Editing a minibinder against 6-carboxy-5,6,7,8-tetrahydropterin synthase

Our target was the bacterial enzyme 6-carboxy-5,6,7,8-tetrahydropterin synthase.

Its sequence: MKIHHIQLSASYDIYASHILKNPKWNAQKNKKVFGHCARLHGHQYRAIVTVAGKINSESGMLINGYDLDALVKKHILEYLDHHHLNEADPFFKTHLPTAEWIAVFIFKKLKNKLPKNCKLTKVRVYETPNLYVDYPN

The starting minibinder, 68 residues long: GPGYMPLDEMLANALAKIKKNKSEGWAKLIVVMWRYFSEEQKKQALEVMREVFSPEEMKKIEKAIAKR

Folding the sequences together gives this model.
């Protein structure tokens, strides 16, 4: 029997504010490293989650997109969208809310929430339309 | 870098969205940023939100602000 594997990607907008400061540094060092990012500012982020698995022969789907949207809303968007990221979750008490750590956060929060037939393979976070990070590679 | 939105721009955007579409999500964003606003920005935000939200909705928003 031929088994077909597929990847499905879904896109989600996150509008959020953050401050990029290292609390172990004085003001001069924070200004030198982070510049204007050390003051409160925000981004219209775009998060893309990619899941992989086998096409179900009875439904013709990897996962119902409506179900994926519900999982992302429950576990990610309710914490990040329209939030000040530094205070959005305990994770950001020990990780600066950079695009890199946001991607890691999303991956960690979702990876064990998917149906058994689906594997989260990538999270991409666009900080701006032309700048993104991927996790894991 | 590119796409950087300073606080005053974020406030202006949130208020525009509230005026266009009555939105509790955009009001929540204003609440979570409240302590970073100048007194003039706080006055502007309350003025706009009072135009859009009912007295009962504004009571909830002002209660949330007071906790900040």

The site was rich in histidine. The target's strands supplied Y15, S17 and H41 through Q44, a helix supplied H36 and C37, and loops added I19, L40, H82 through H84, and E87. The binder met this surface mainly with its N-terminal loop and first two helices.

Every structure and binding outcome here came from computation, and none was measured at the bench. Each trial was built on and compared with the best design so far, which we will call the template.

Trial 1. With Y4P, in the N-terminal loop, the design was predicted to bind much more weakly. The tyrosine had hydrogen-bonded to the backbone of target H36 and rested against H36, C37 and H41. Proline has neither the hydroxyl nor the reach, and it constrains the backbone, which may explain why no reliable pose emerged.

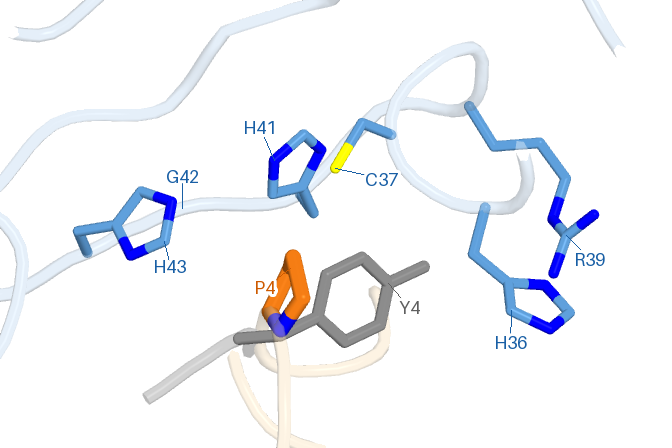
Y4P laid onto the template's pose near target H36, C37 and H41, with the old side chain gray, the new one orange and target residues blue. Dashes in these pictures mark polar contacts in a single prediction; a bond that most other predictions lack is treated as absent in the text.

Trial 2. M5V and R35K together gave a design predicted to bind more weakly. Binder M5, in the same loop, had lain against target Y15, G42 and H43, with a backbone-to-backbone hydrogen bond to G42. Binder R35, on helix 2, had formed a salt bridge with target E87. The variant's placement was uncertain. Lysine kept the charge, so I suspect the shorter valine, though the pairing left that unproven.

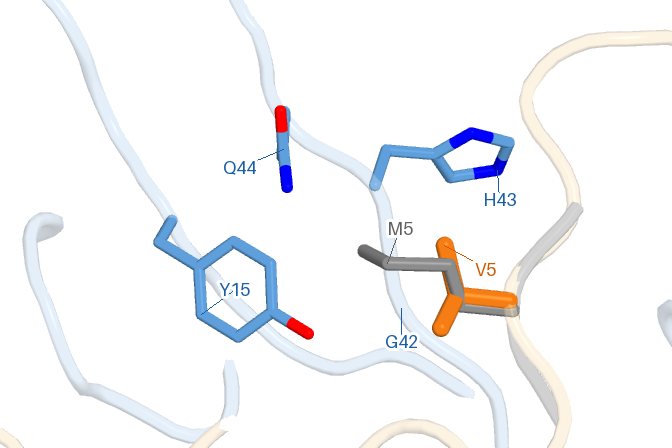
M5V beside target Y15, G42 and H43.

Trial 3. Next came P6N with L7I, and predicted binding was weaker. Binder P6 had only grazed target L40 and H41, while L7, on helix 1, sat against L40. Losing proline may have loosened the loop, or isoleucine's branching may have suited L40 poorly. Without a dependable pose, both remained guesses.

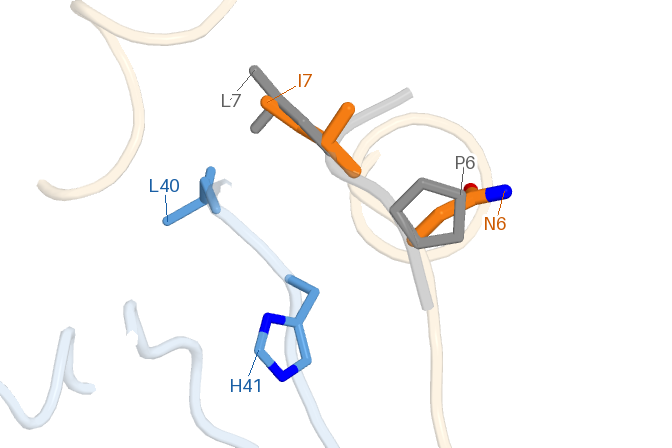
P6N and L7I near target L40 and H41.

Trial 4. The single edit M10F was predicted to bind far more weakly. From helix 1, the methionine had nestled among target Y15, S17, H41 and G42. Phenylalanine is also hydrophobic, yet this variant found no convincing position. The likely lesson was one of shape, since a flexible chain can bend into a space that a rigid ring cannot.

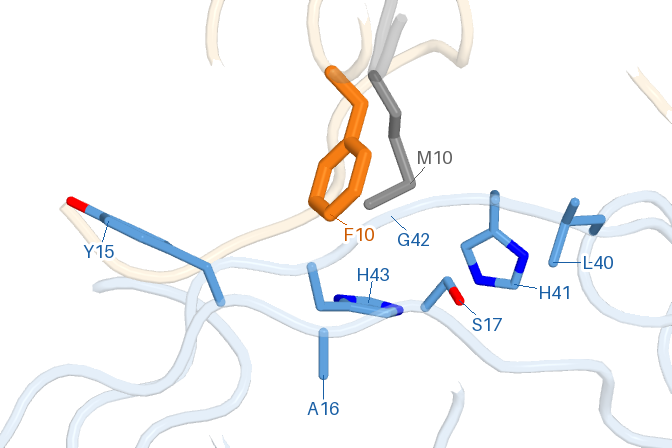
M10F among target Y15, S17, H41 and G42.

Trial 5. Combining Y36I and R68K made predicted binding much weaker. Binder Y36, on helix 2, had covered target I19 and L40, and the C-terminal R68 had made a salt bridge with target E87. Isoleucine offers less reach than tyrosine, and lysine fewer hydrogen-bonding options than arginine. Either could have mattered, and the complex was too uncertain to tell.

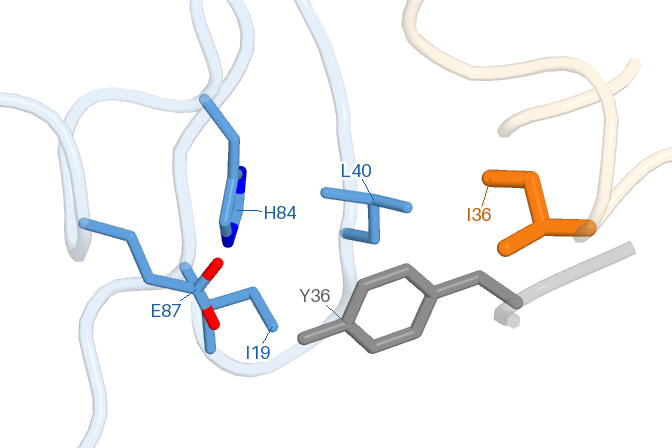
Y36I near target I19, L40, H84 and E87.

Trial 6. A variant carrying L29A and R68F was predicted to bind more weakly. Binder L29, on helix 2, had leaned on target Y15 and H82. Alanine removed most of that nonpolar surface, while phenylalanine at 68 could not pair by charge with target E87. Both were plausible costs, though no trustworthy pose was available to check.

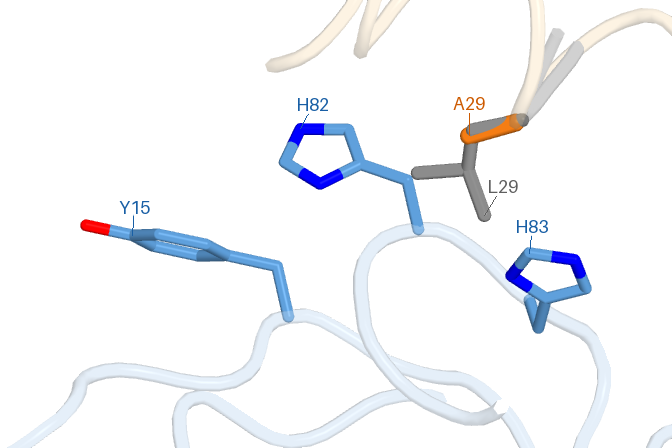
L29A facing target Y15, H82 and H83.

Trial 7. For P2M plus R35P, the prediction was weaker binding. Binder P2, near the chain's start, had merely brushed target T128. Proline at 35 gave up the charge that faced target E87 and, perhaps more importantly, put a helix breaker into helix 2. The design's position was left unresolved.

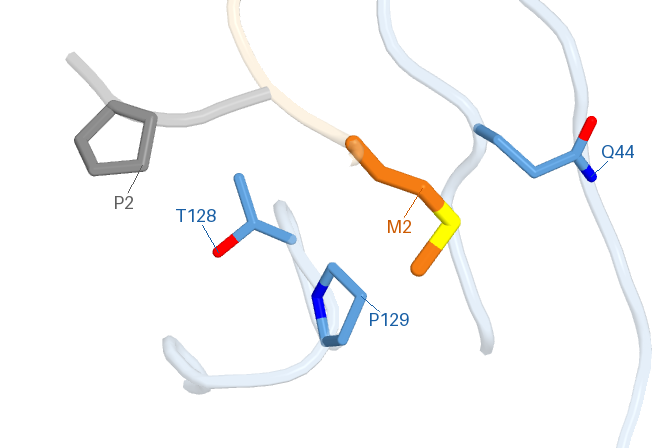
P2M laid onto the template's pose near target Q44, T128 and P129.

Trial 8. A14G, on helix 1, was predicted to bind more weakly. The alanine had no lasting contact with the target, so lost contacts could not explain this, or why the pose became doubtful. Glycine favors a helix much less than alanine does, and it may have unsettled the one carrying binder L7 and M10.

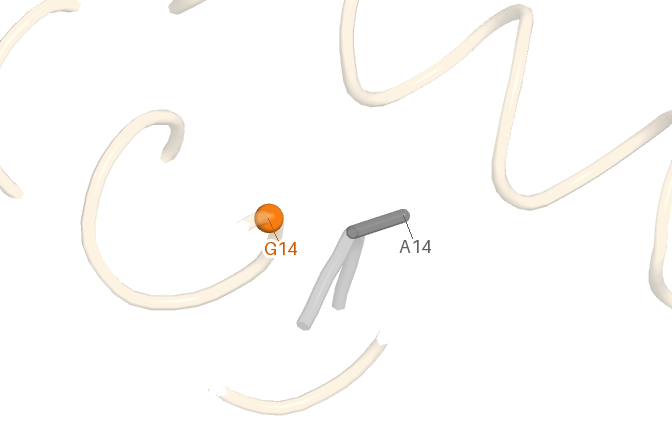
A14G, with no target residue close enough to be drawn.

Trial 9. With A16R and V32G, the design was predicted to bind more tightly, and it became the template. Binder position 16, on helix 1, made no sustained target contact before or after. On helix 2, V32 had pressed against target H83 and H84, whereas glycine only skimmed H84, and binder L29 now reached H83. Removing bulk may have let the helix settle differently, although an indirect contribution from the arginine remained possible.

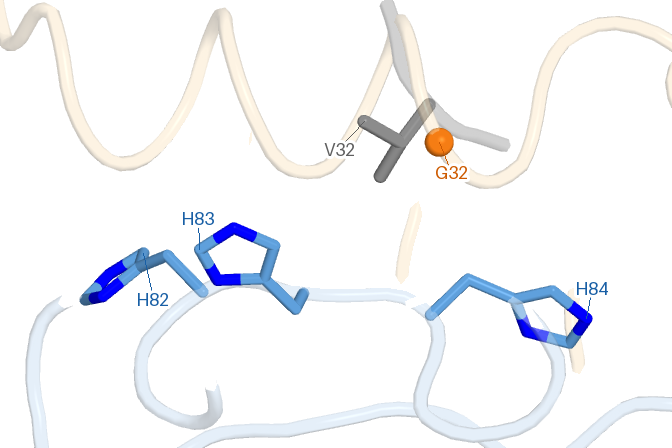
V32G opposite target H82, H83 and H84.

Trial 10. Pairing N13H with Y36I gave a design predicted to bind far more weakly, with no settled pose. Binder N13, on helix 1, had lightly touched target Y15, and binder Y36 by now lay against target H84 as well as I19 and L40. Y36I had accompanied a large loss in trial 5 too, which pointed toward the tyrosine's broad ring without isolating it.

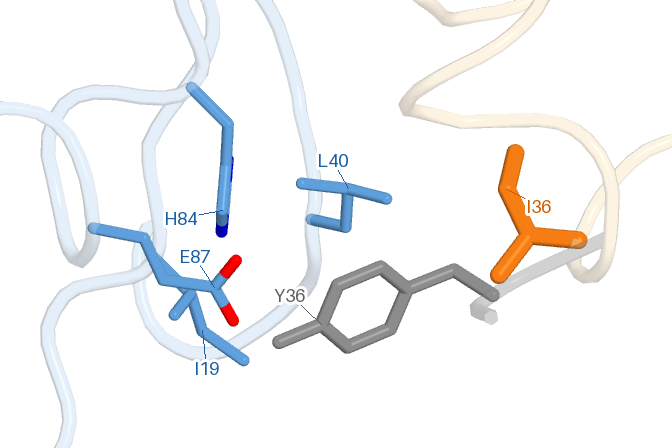
Y36I beside target I19, L40 and H84.

Trial 11. M5L and R35E were together predicted to bind more tightly, and both were carried forward. Leucine kept methionine's contacts with target Y15, G42 and H43, including the backbone bond to G42, and perhaps filled that space with less flexibility. Glutamate replaced the salt bridge to target E87 with a nearby like charge, which would ordinarily repel. The contacts did not explain the gain, but they showed that this bridge was dispensable here.

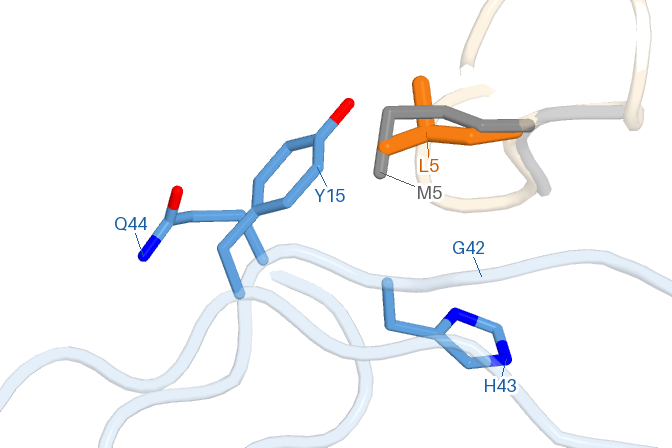
M5L against target Y15, G42 and H43.

Trial 12. G25L with W26L, neighbors on helix 2, was predicted to bind much more weakly. Binder G25 had scarcely met target H82, while W26 lay against both Y15 and H82. Tryptophan's wide ring suits such aromatic partners, and leucine probably covered them less well. Still, the variant could not be placed reliably, and the edit at 25 may have shared the blame.

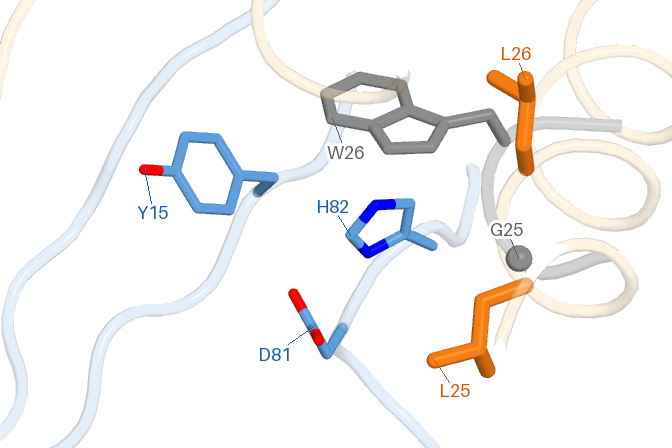
G25L and W26L near target Y15, D81 and H82.

Trial 13. When Y4D was joined to L7S, predicted binding weakened. Aspartate lost the tyrosine's hold on target H36 and H41, and serine only brushed target R39 and L40. The binder shifted: its G3 and L5 lost their hydrogen bonds to target H43 and G42, and L5 left Y15. Binder E9 found a salt bridge with target R39, and W26 reached G42 and H43, but these evidently did not compensate.

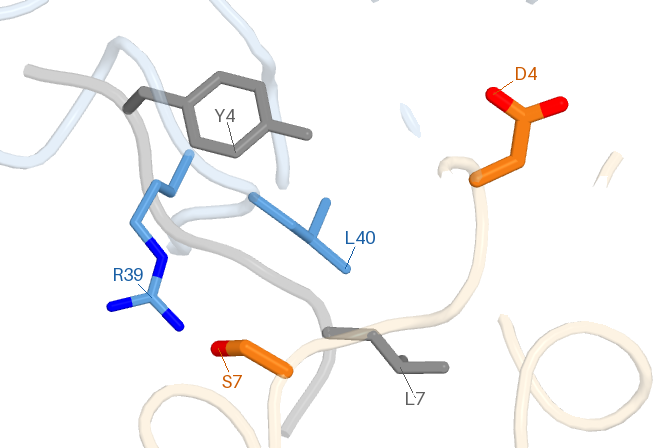
Y4D and L7S near target R39 and L40, with the template laid onto the new pose.

Trial 14. The design with L5V and M33Y was predicted to bind far more weakly. Binder L5 had sat against target Y15, G42 and H43, and M33, on helix 2, against target S17 and L40. As in trial 2, valine may have been too short, while tyrosine may have crowded methionine's space. No credible pose emerged to separate these ideas.

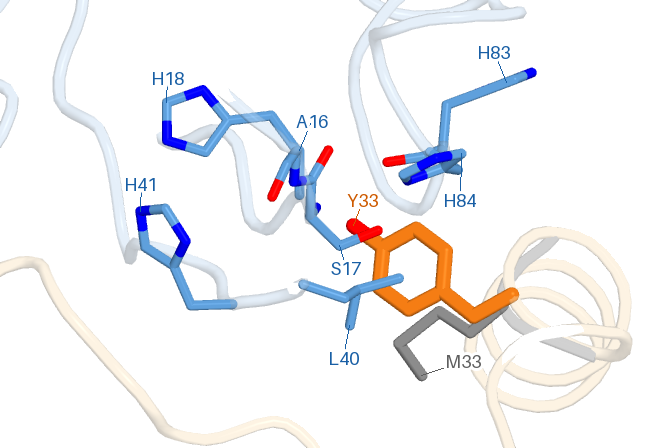
M33Y laid onto the template's pose near target S17, L40 and H83.

Trial 15. G25K alone was predicted to bind more tightly and gave us a new template. Where glycine had hardly reached target H82, lysine rested against it. Its long carbon chain probably added useful surface, and replacing glycine may also have steadied helix 2. Position 25 clearly had room for a side chain, which cast more suspicion on W26L in trial 12.

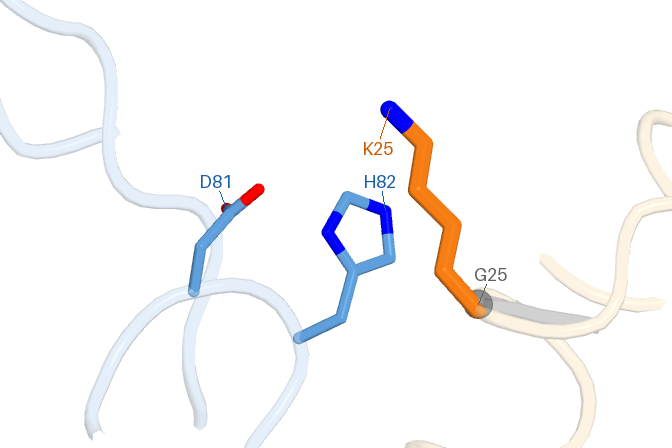
G25K beside target D81 and H82.

Trial 16. Y4P and M10F, now in combination, were predicted to bind much more weakly, and the pose was again unreliable. Proline removed the side chain that bonded to target H36 and lay on H41, while phenylalanine put a rigid ring where methionine had met target Y15, S17, H41 and G42. This agreed with trials 1 and 4.

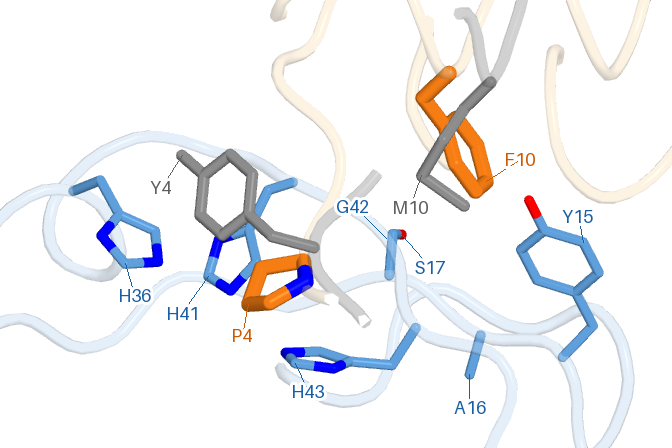
Y4P and M10F near target Y15, S17, H36 and H41.

Trial 17. With Y4Q, the design was predicted to bind more weakly. Glutamine still lay against target H41 and also reached H43, but both the packing and the hydrogen bond at H36 were gone. A flexible polar chain apparently could not replace a ring that holds a hydroxyl at its far end.

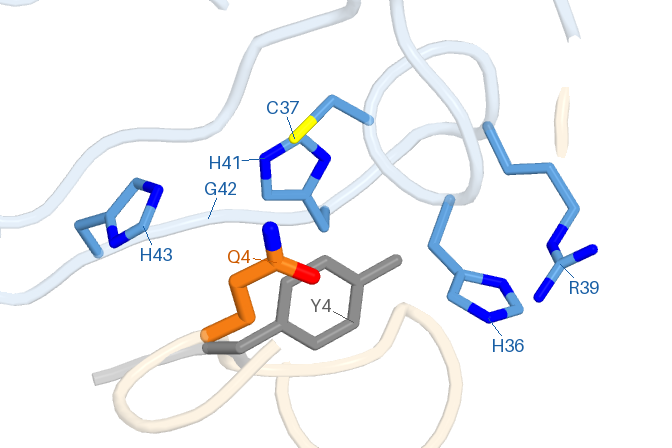
Y4Q among target H36, H41 and H43.

Trial 18. P6H together with R68Y led to far weaker predicted binding. Histidine lost proline's faint contact with target H41, and tyrosine reduced the salt bridge with target E87 to a hydrogen bond. The N-terminal loop rearranged: binder P2 met target Y126 and T128, and G3 traded its bond to target H43 for one to Q44. Binder Y4 lost its bond to target H36, and M10 left H41. Proline may have been holding that loop in shape, though neither edit was tested alone.

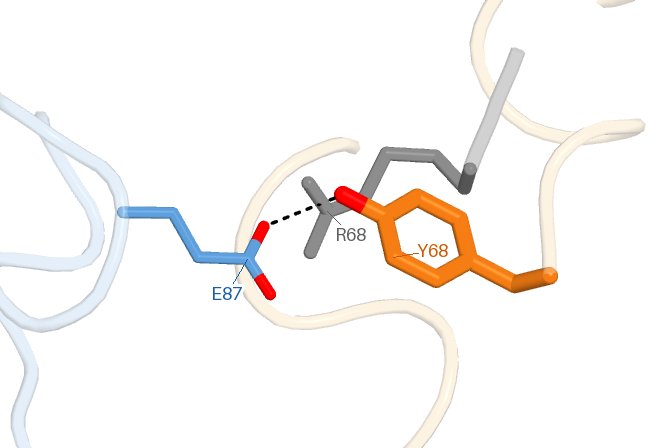
R68Y beside target E87.

The best design overall came from trial 15 and carried M5L, A16R, G25K, V32G and R35E. It was predicted to bind much more tightly than the start, with a confidently modelled interface.

Its sequence: GPGYLPLDEMLANALRKIKKNKSEKWAKLIVGMWEYFSEEQKKQALEVMREVFSPEEMKKIEKAIAKR

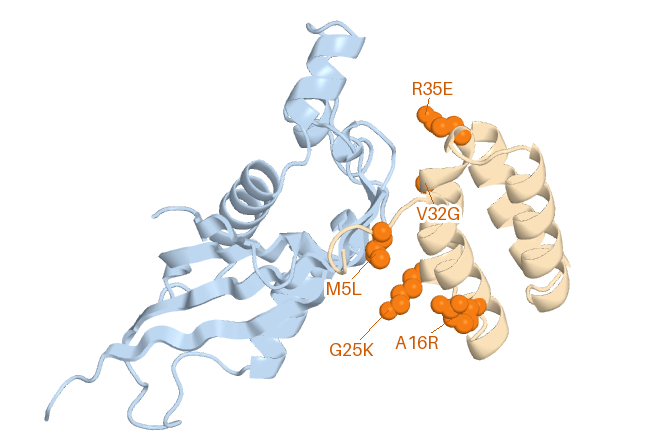
The final complex, with the target pale blue, the binder pale orange and the side chains that differ from the start as orange spheres.

So what did this target want? The predictions favored an N-terminal loop hydrogen-bonded to target H36, G42 and H43, with tyrosine at binder position 4 and leucine or methionine at 5. On helix 1, they favored flexible methionine at 10, among target Y15, S17, H41 and G42, and alanine over glycine at 14. On helix 2, they favored lysine at 25, against target H82.

Evidence from paired edits was less direct. It supported keeping binder P6 in the loop, L7 against target L40, W26 and L29 against target Y15 and H82, M33 against target S17 and L40, and Y36 against target L40 and H84. Glycine was accommodated at binder position 32. Near target E87, the best design kept the salt bridge from R68 and did without the one from position 35.

The clearest things to avoid, on these predictions, were proline or glutamine at binder position 4, phenylalanine at 10 and glycine at 14. Valine at 5, smaller replacements for the aromatics at 26 and 36, and proline within helix 2 were also suspect.